# Reshaping a nanobody against a Campylobacter CoA-binding domain

The target is a CoA-binding domain protein from Campylobacter, and the sequence used here may be one domain of it.

Target sequence: MQNVIDTILKTAKNIAVVGLSPDCAKSSFQVAQFLQNEGFKIYPIYPKENEILGEKVYRNLGEIKDKIDLVLMFRKGEVANELLPLLIEKKIPNFWLQLEIFNDEVKEKCKNLDINFIQNKCIMIEYQNRKNNARA

Starting nanobody (VHH): QWQLVESGGGLVQAGGSLRLSCTASGFTLRNLLLGWYRQTAGNEREWVALINMFGITNYADSVKGRFTISRDNAKNTVYLQMNSLKPEDTAVYYCTAKFFSSDEADRTYWGQGTPVTVSS

The site centres on a target loop carrying Cys24, Ala25 and Lys26, and the helix that follows from Ser27. Beside them lie a loop around Ile101 and a helix bearing Met124 and Gln128. Numbering is sequential along each chain and follows no antibody scheme. All structures and outcomes here are computed, and none has been measured. Each variant is made from the best design so far, the incumbent, and compared with it.

## 1. L50K

Can lysine replace the binder's Leu50, which lies in CDR2 against target Cys24 and Ala25? Predicted affinity is much lower, and no reliable binding pose emerges. A charge is probably costly to bury against these small, largely nonpolar residues.

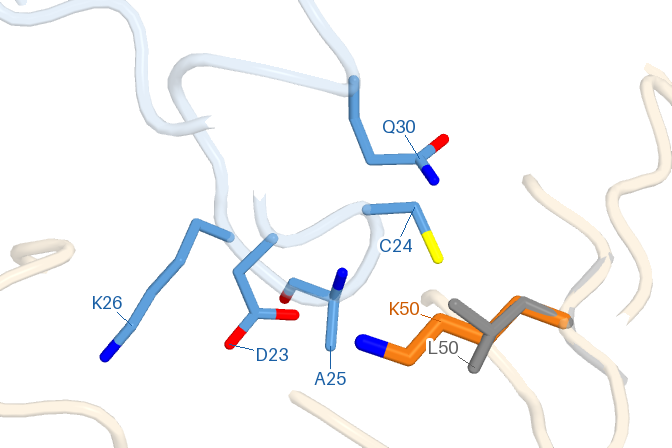
L50K laid onto the earlier pose, with the old side chain gray, the new one orange and target residues, including Cys24 and Ala25, blue. Each close-up shows one of several predicted models, with close polar atoms joined by dashes; the text counts only contacts that most of the models share.

## 2. F100E and D106L

In CDR3, Phe100 rests on target Ser27, Gln30 and Met124, while the binder's Asp106 hydrogen-bonds to Ser27. What if they become glutamate and leucine, respectively? The pair lowers predicted affinity. Glu100 only grazes target Ser27, Leu99 and Met124, and Leu106 finds no lasting partner. Lost packing, lost hydrogen bonds or both could be responsible.

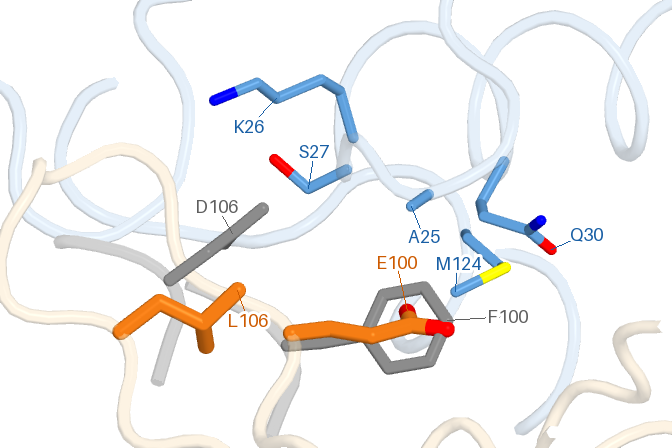
F100E and D106L beside target Ser27, Gln30 and Met124.

## 3. L50Y

Would tyrosine suit the spot where the binder's Leu50 meets target Cys24 and Ala25? This variant has far lower predicted affinity and cannot be placed with confidence. The ring may be too bulky for a space that accommodates leucine.

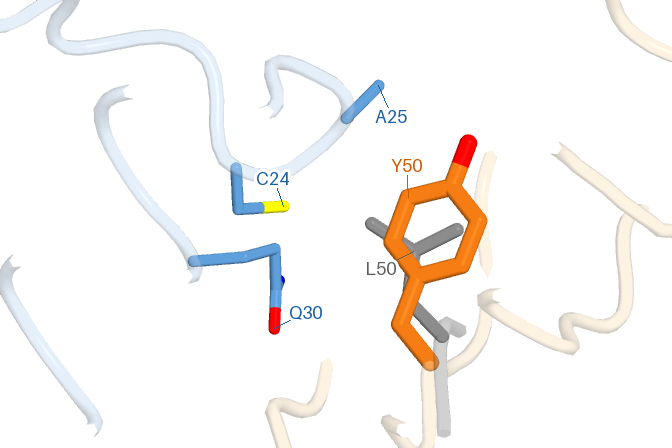
L50Y near target Cys24, Ala25 and Gln30.

## 4. N58I

Asn58 in CDR2 touches target Cys24 and hydrogen-bonds to target Gln33. How does isoleucine fare there? Predicted affinity drops sharply, leaving the pose uncertain. Isoleucine's branched hydrocarbon side chain cannot form the amide's hydrogen bond, which plausibly contributes.

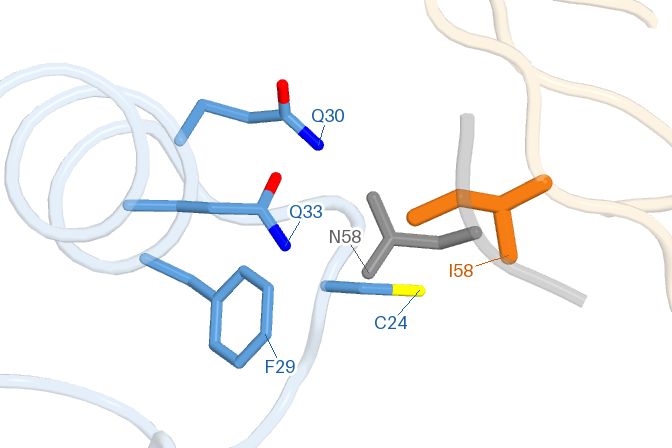
N58I with target Cys24, Phe29, Gln30 and Gln33.

## 5. L33W

What happens when tryptophan replaces Leu33, the CDR1 residue lying against target Ala25 and Gln30? The result is much lower predicted affinity, without a dependable pose. The large indole may keep the target's loop and helix from settling against the binder.

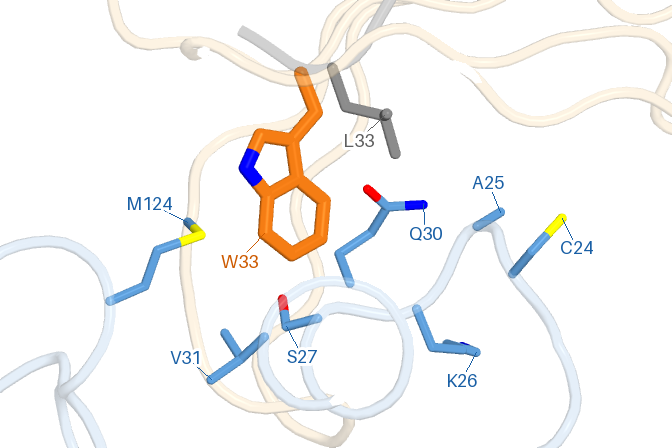
L33W among target residues including Ala25, Ser27 and Gln30.

## 6. M53L and F54R

In CDR2, Met53 just brushes target Met124, and the binder's Phe54 lies against target Phe34, Met124 and Gln128. What do leucine at 53 and arginine at 54 bring? Predicted affinity is higher, and this variant becomes the incumbent.

Leu53 now covers the target residues that Phe54 touched. Arg54 still leans on Phe34 and Gln128, hydrogen-bonds to the latter and forms a salt bridge with target Glu38. Elsewhere, binder Ile56 reaches target Asn37, while binder Leu33 leaves target Ala25 and binder Asn52 loses its hydrogen bond to target Gln30. Leucine seems to fill the nonpolar patch while arginine reaches its charged edge, but neither change can be credited alone.

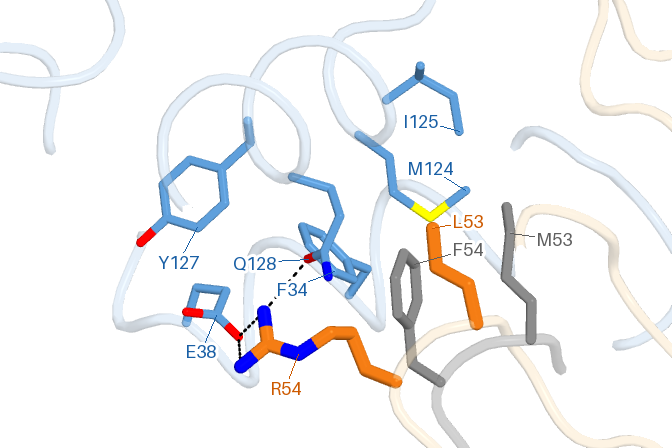
M53L and F54R with target Phe34, Glu38, Met124 and Gln128.

## 7. L50K and D103W

The binder's Leu50 sits on target Cys24 and Ala25. In CDR3, Asp103 touches target Lys26 and hydrogen-bonds to target Ser27 and Ser28. How does lysine at 50 combine with tryptophan at 103? Predicted affinity falls far below the incumbent's, and no convincing pose is found. L50K was already damaging alone, so the tryptophan's share is unknown.

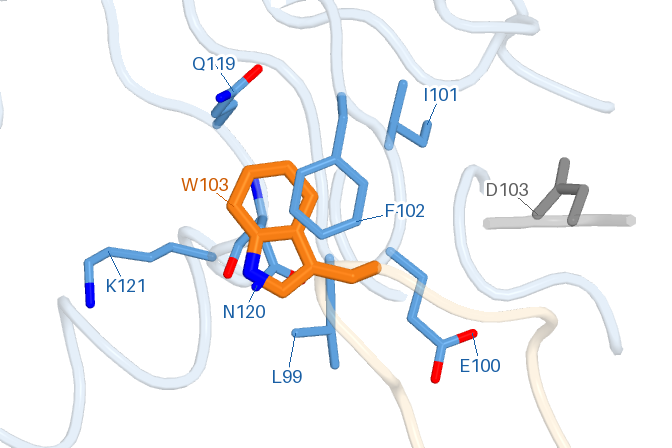
D103W laid onto the earlier pose, near target Leu99, Glu100 and Ile101.

## 8. S101R

Ser101 in CDR3 hydrogen-bonds through its backbone to target Ser27. Does arginine make a difference here? It gives lower predicted affinity. Yet Arg101 keeps the backbone bond and lies against target Glu100, forming a salt bridge. The contacts do not explain the loss, though immobilising and dehydrating a long charged side chain can cost more than a salt bridge returns.

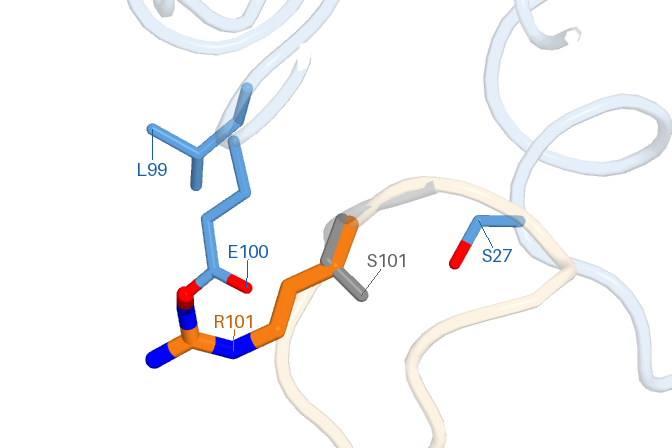
S101R beside target Ser27, Leu99 and Glu100.

## 9. N52T

The incumbent's Asn52, in CDR2, only skims target Gln30 and Phe34. Can threonine take its place? Predicted affinity is far lower, with no trustworthy pose. Such light contacts offer little explanation. Perhaps asparagine supports the shape of CDR2 in a way that threonine, branched close to the backbone, cannot.

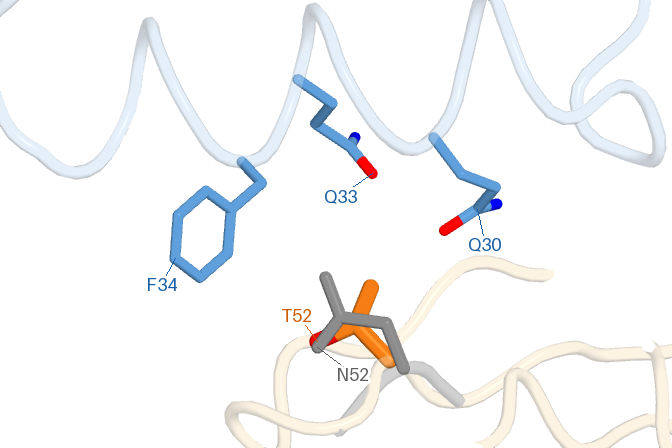
N52T laid onto the earlier pose, with target Gln30, Gln33 and Phe34.

## 10. N58H

What does histidine do in place of binder Asn58, which contacts target Cys24 and hydrogen-bonds to target Gln33? Predicted affinity is essentially unchanged, so the incumbent stays. His58 preserves both interactions. Among shifts elsewhere, binder Asn52 regains its bond to target Gln30, while binder Ile56 leaves target Gln33 and Asn37. Set beside isoleucine, histidine suggests that position 58 needs a side chain able to hydrogen-bond.

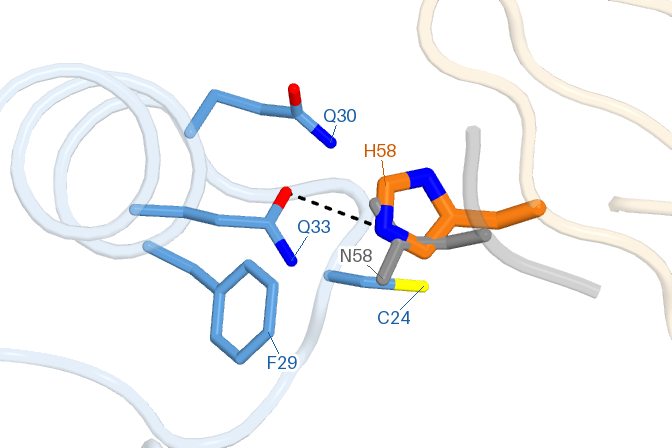
N58H with target Cys24, Phe29, Gln30 and Gln33.

## 11. K98Y

Lys98 in CDR3 donates a hydrogen bond to the backbone of target Ala25. Could tyrosine serve instead? Much lower predicted affinity follows, and the binder's placement is unresolved. A rigid ring probably cannot reach the carbonyl along the path taken by flexible lysine.

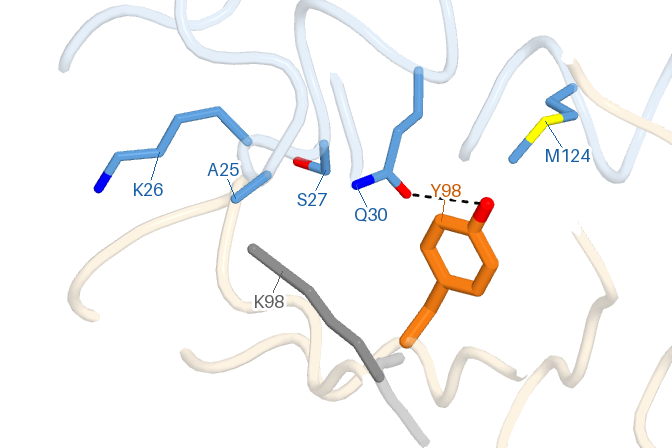
K98Y near target Ala25, Lys26 and Ser27.

## 12. S102K

Ser102 in CDR3 nestles against target Ile101 and shares a backbone-to-backbone hydrogen bond with target Leu99. What if it becomes lysine? The variant's predicted affinity is much lower, and it has no reliable pose. Where backbones approach so closely, there may be room only for a small side chain.

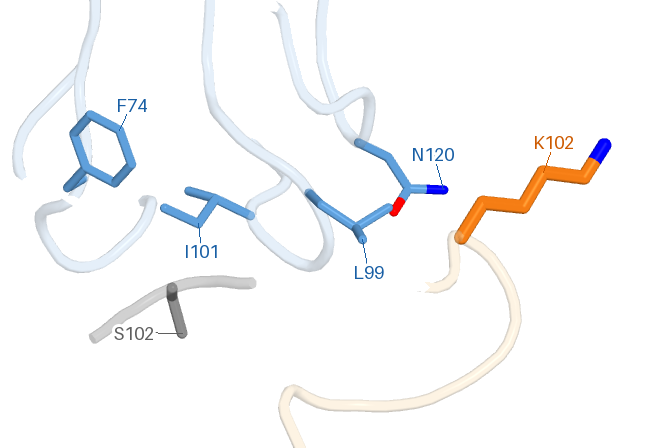
S102K laid onto the earlier pose, with target Phe74, Leu99 and Ile101.

## 13. L29F

Leu29 in CDR1 makes no persistent contact with the target. Does exchanging it for phenylalanine matter? Predicted affinity is higher, and L29F is carried forward. Phe29 has no stable target contact either, but binder Ser101 gains a hydrogen bond to target Glu100. The effect is presumably indirect, perhaps through internal packing that positions the binding loops.

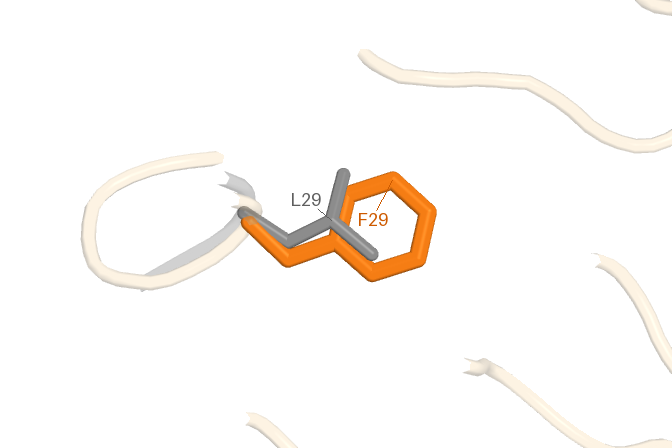
L29F, with no target residue close enough to be drawn.

## 14. D106E

In this incumbent, Asp106 of CDR3 has no consistent partner on the target. What comes of lengthening it to glutamate? The change lowers predicted affinity. Glu106 reaches target Lys26 and bonds to the backbone of target Ser27, but binder Ser101 loses its bond to target Glu100. The longer side chain may gain its contacts by pulling CDR3 out of a better arrangement.

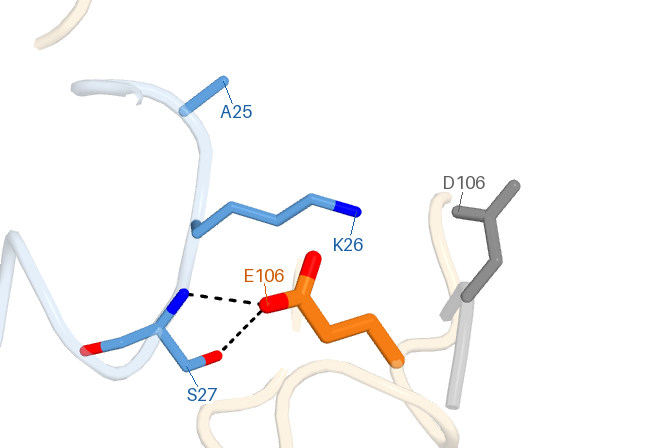
D106E beside target Ala25, Lys26 and Ser27.

## 15. I56Y

Ile56 in CDR2 lies along the target helix at Gln33 and Asn37. How does tyrosine compare? Predicted affinity ends up far lower. Tyr56 contacts target Phe34 and Asn37 and hydrogen-bonds to target Glu38, while binder Leu53 parts from Phe34. The ring may crowd a patch already served by the binder's Leu53 and Arg54.

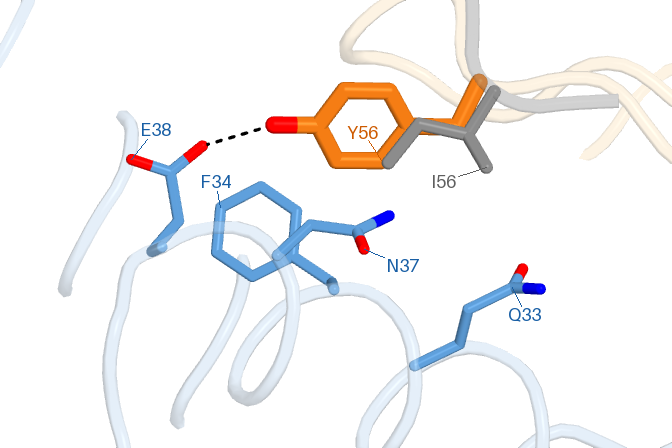
I56Y with target Gln33, Phe34, Asn37 and Glu38.

## 16. L33V and L50D

The binder's Leu33 touches target Gln30, and its Leu50 covers target Cys24 and Ala25. What follows from valine at 33 and aspartate at 50? Together they give much lower predicted affinity and no well-defined pose. A charge against the nonpolar loop tip is a likely cause, as with L50K, although shortening residue 33 could also contribute.

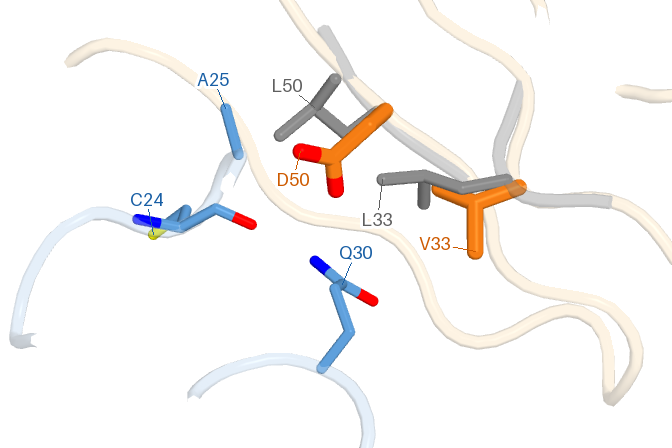
L33V and L50D laid onto the earlier pose, with target Cys24, Ala25 and Gln30.

## 17. F100L

Can leucine stand in for the binder's Phe100 against target Ser27, Gln30 and Met124? Predicted affinity rises, making this variant the incumbent. Leu100 keeps Ser27 and Gln30 but gives up Met124. Binder Leu33 returns to target Ala25, and binder Phe99 settles on target Leu99. Meanwhile, binder Leu53 loses target Phe34, and binder Ser102 loses its backbone bond to target Leu99. A smaller side chain that remains nonpolar, unlike the earlier glutamate, may let its neighbours seat better.

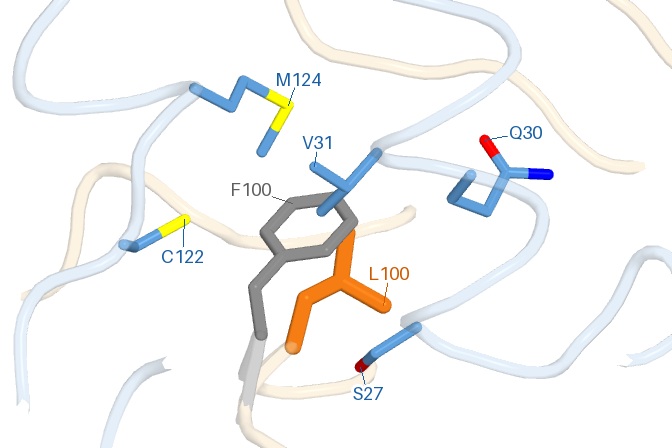
F100L near target Ser27, Gln30, Val31 and Met124.

## 18. D103Q

The binder's Asp103 rests against target Lys26 and Ser28, hydrogen-bonding to the backbone of Ser27 and Ser28 and to the Ser28 hydroxyl. Is glutamine a workable substitute? Predicted affinity is much lower. Gln103 bonds instead to the backbone of target Glu100, while binder Ser101 loses its backbone bond to target Gln98 and binder Ala105 leaves Glu100. Aspartate probably caps the start of the helix, where exposed backbone NH groups suit a short, negative side chain better than a longer, neutral one.

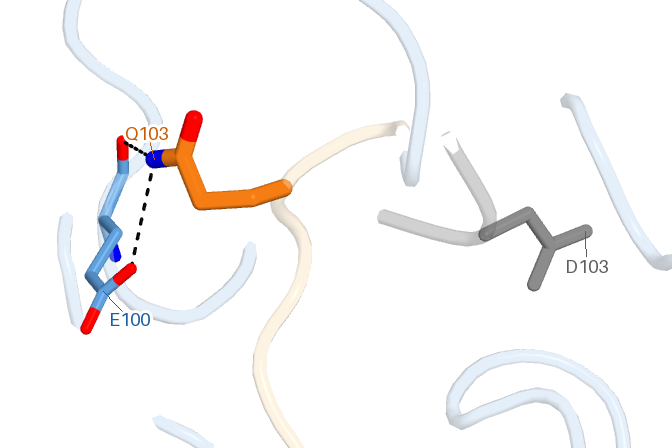
D103Q near target Glu100, with the old binder laid onto the new pose.

## The resulting design

The best design is variant 17, which carries L29F, M53L, F54R and F100L. Its predicted affinity is much higher than the starting nanobody's, and its interface is modelled with confidence.

Final sequence: QWQLVESGGGLVQAGGSLRLSCTASGFTFRNLLLGWYRQTAGNEREWVALINLRGITNYADSVKGRFTISRDNAKNTVYLQMNSLKPEDTAVYYCTAKFLSSDEADRTYWGQGTPVTVSS

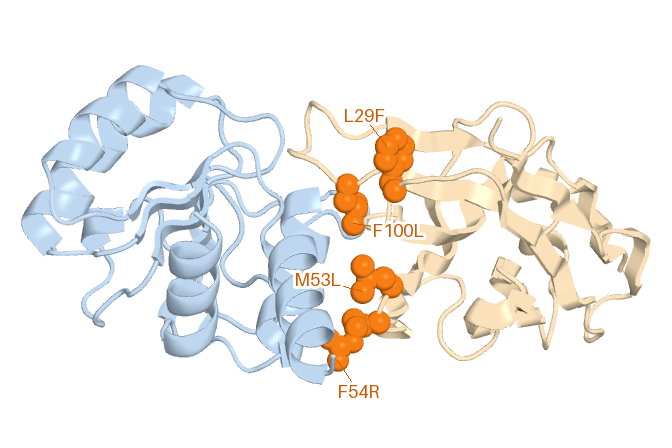
The whole final complex, with the target pale blue, the binder pale orange and side chains that differ from the start as orange spheres.

## What this target wants from a binder

Around target Cys24, Ala25 and Gln30, the predictions favor medium-sized nonpolar side chains: leucine at binder positions 33, 50 and 100, alongside framework Trp47. They also favor well-placed polar groups. The binder's Asp103 meets the helix start at target Ser27 and Ser28, its Lys98 reaches the Ala25 backbone, and asparagine or histidine at 58 can hydrogen-bond to a target glutamine.

Toward target Phe34, Glu38, Met124 and Gln128, the favored CDR2 pairs nonpolar Leu53 with positive Arg54, keeping Asn52 and Ile56. Beside the target's Leu99 to Ile101 loop, serines at binder 101 and 102 fare better than long positive residues. The binder's Phe29 appears to help indirectly.

The predictions argue against charge at binder position 50, large aromatic rings at 33, 50, 56 or 98, and giving up the aspartate at 103. An added salt bridge or hydrogen bond can accompany lower predicted affinity, so each change is best judged by how the whole interface responds.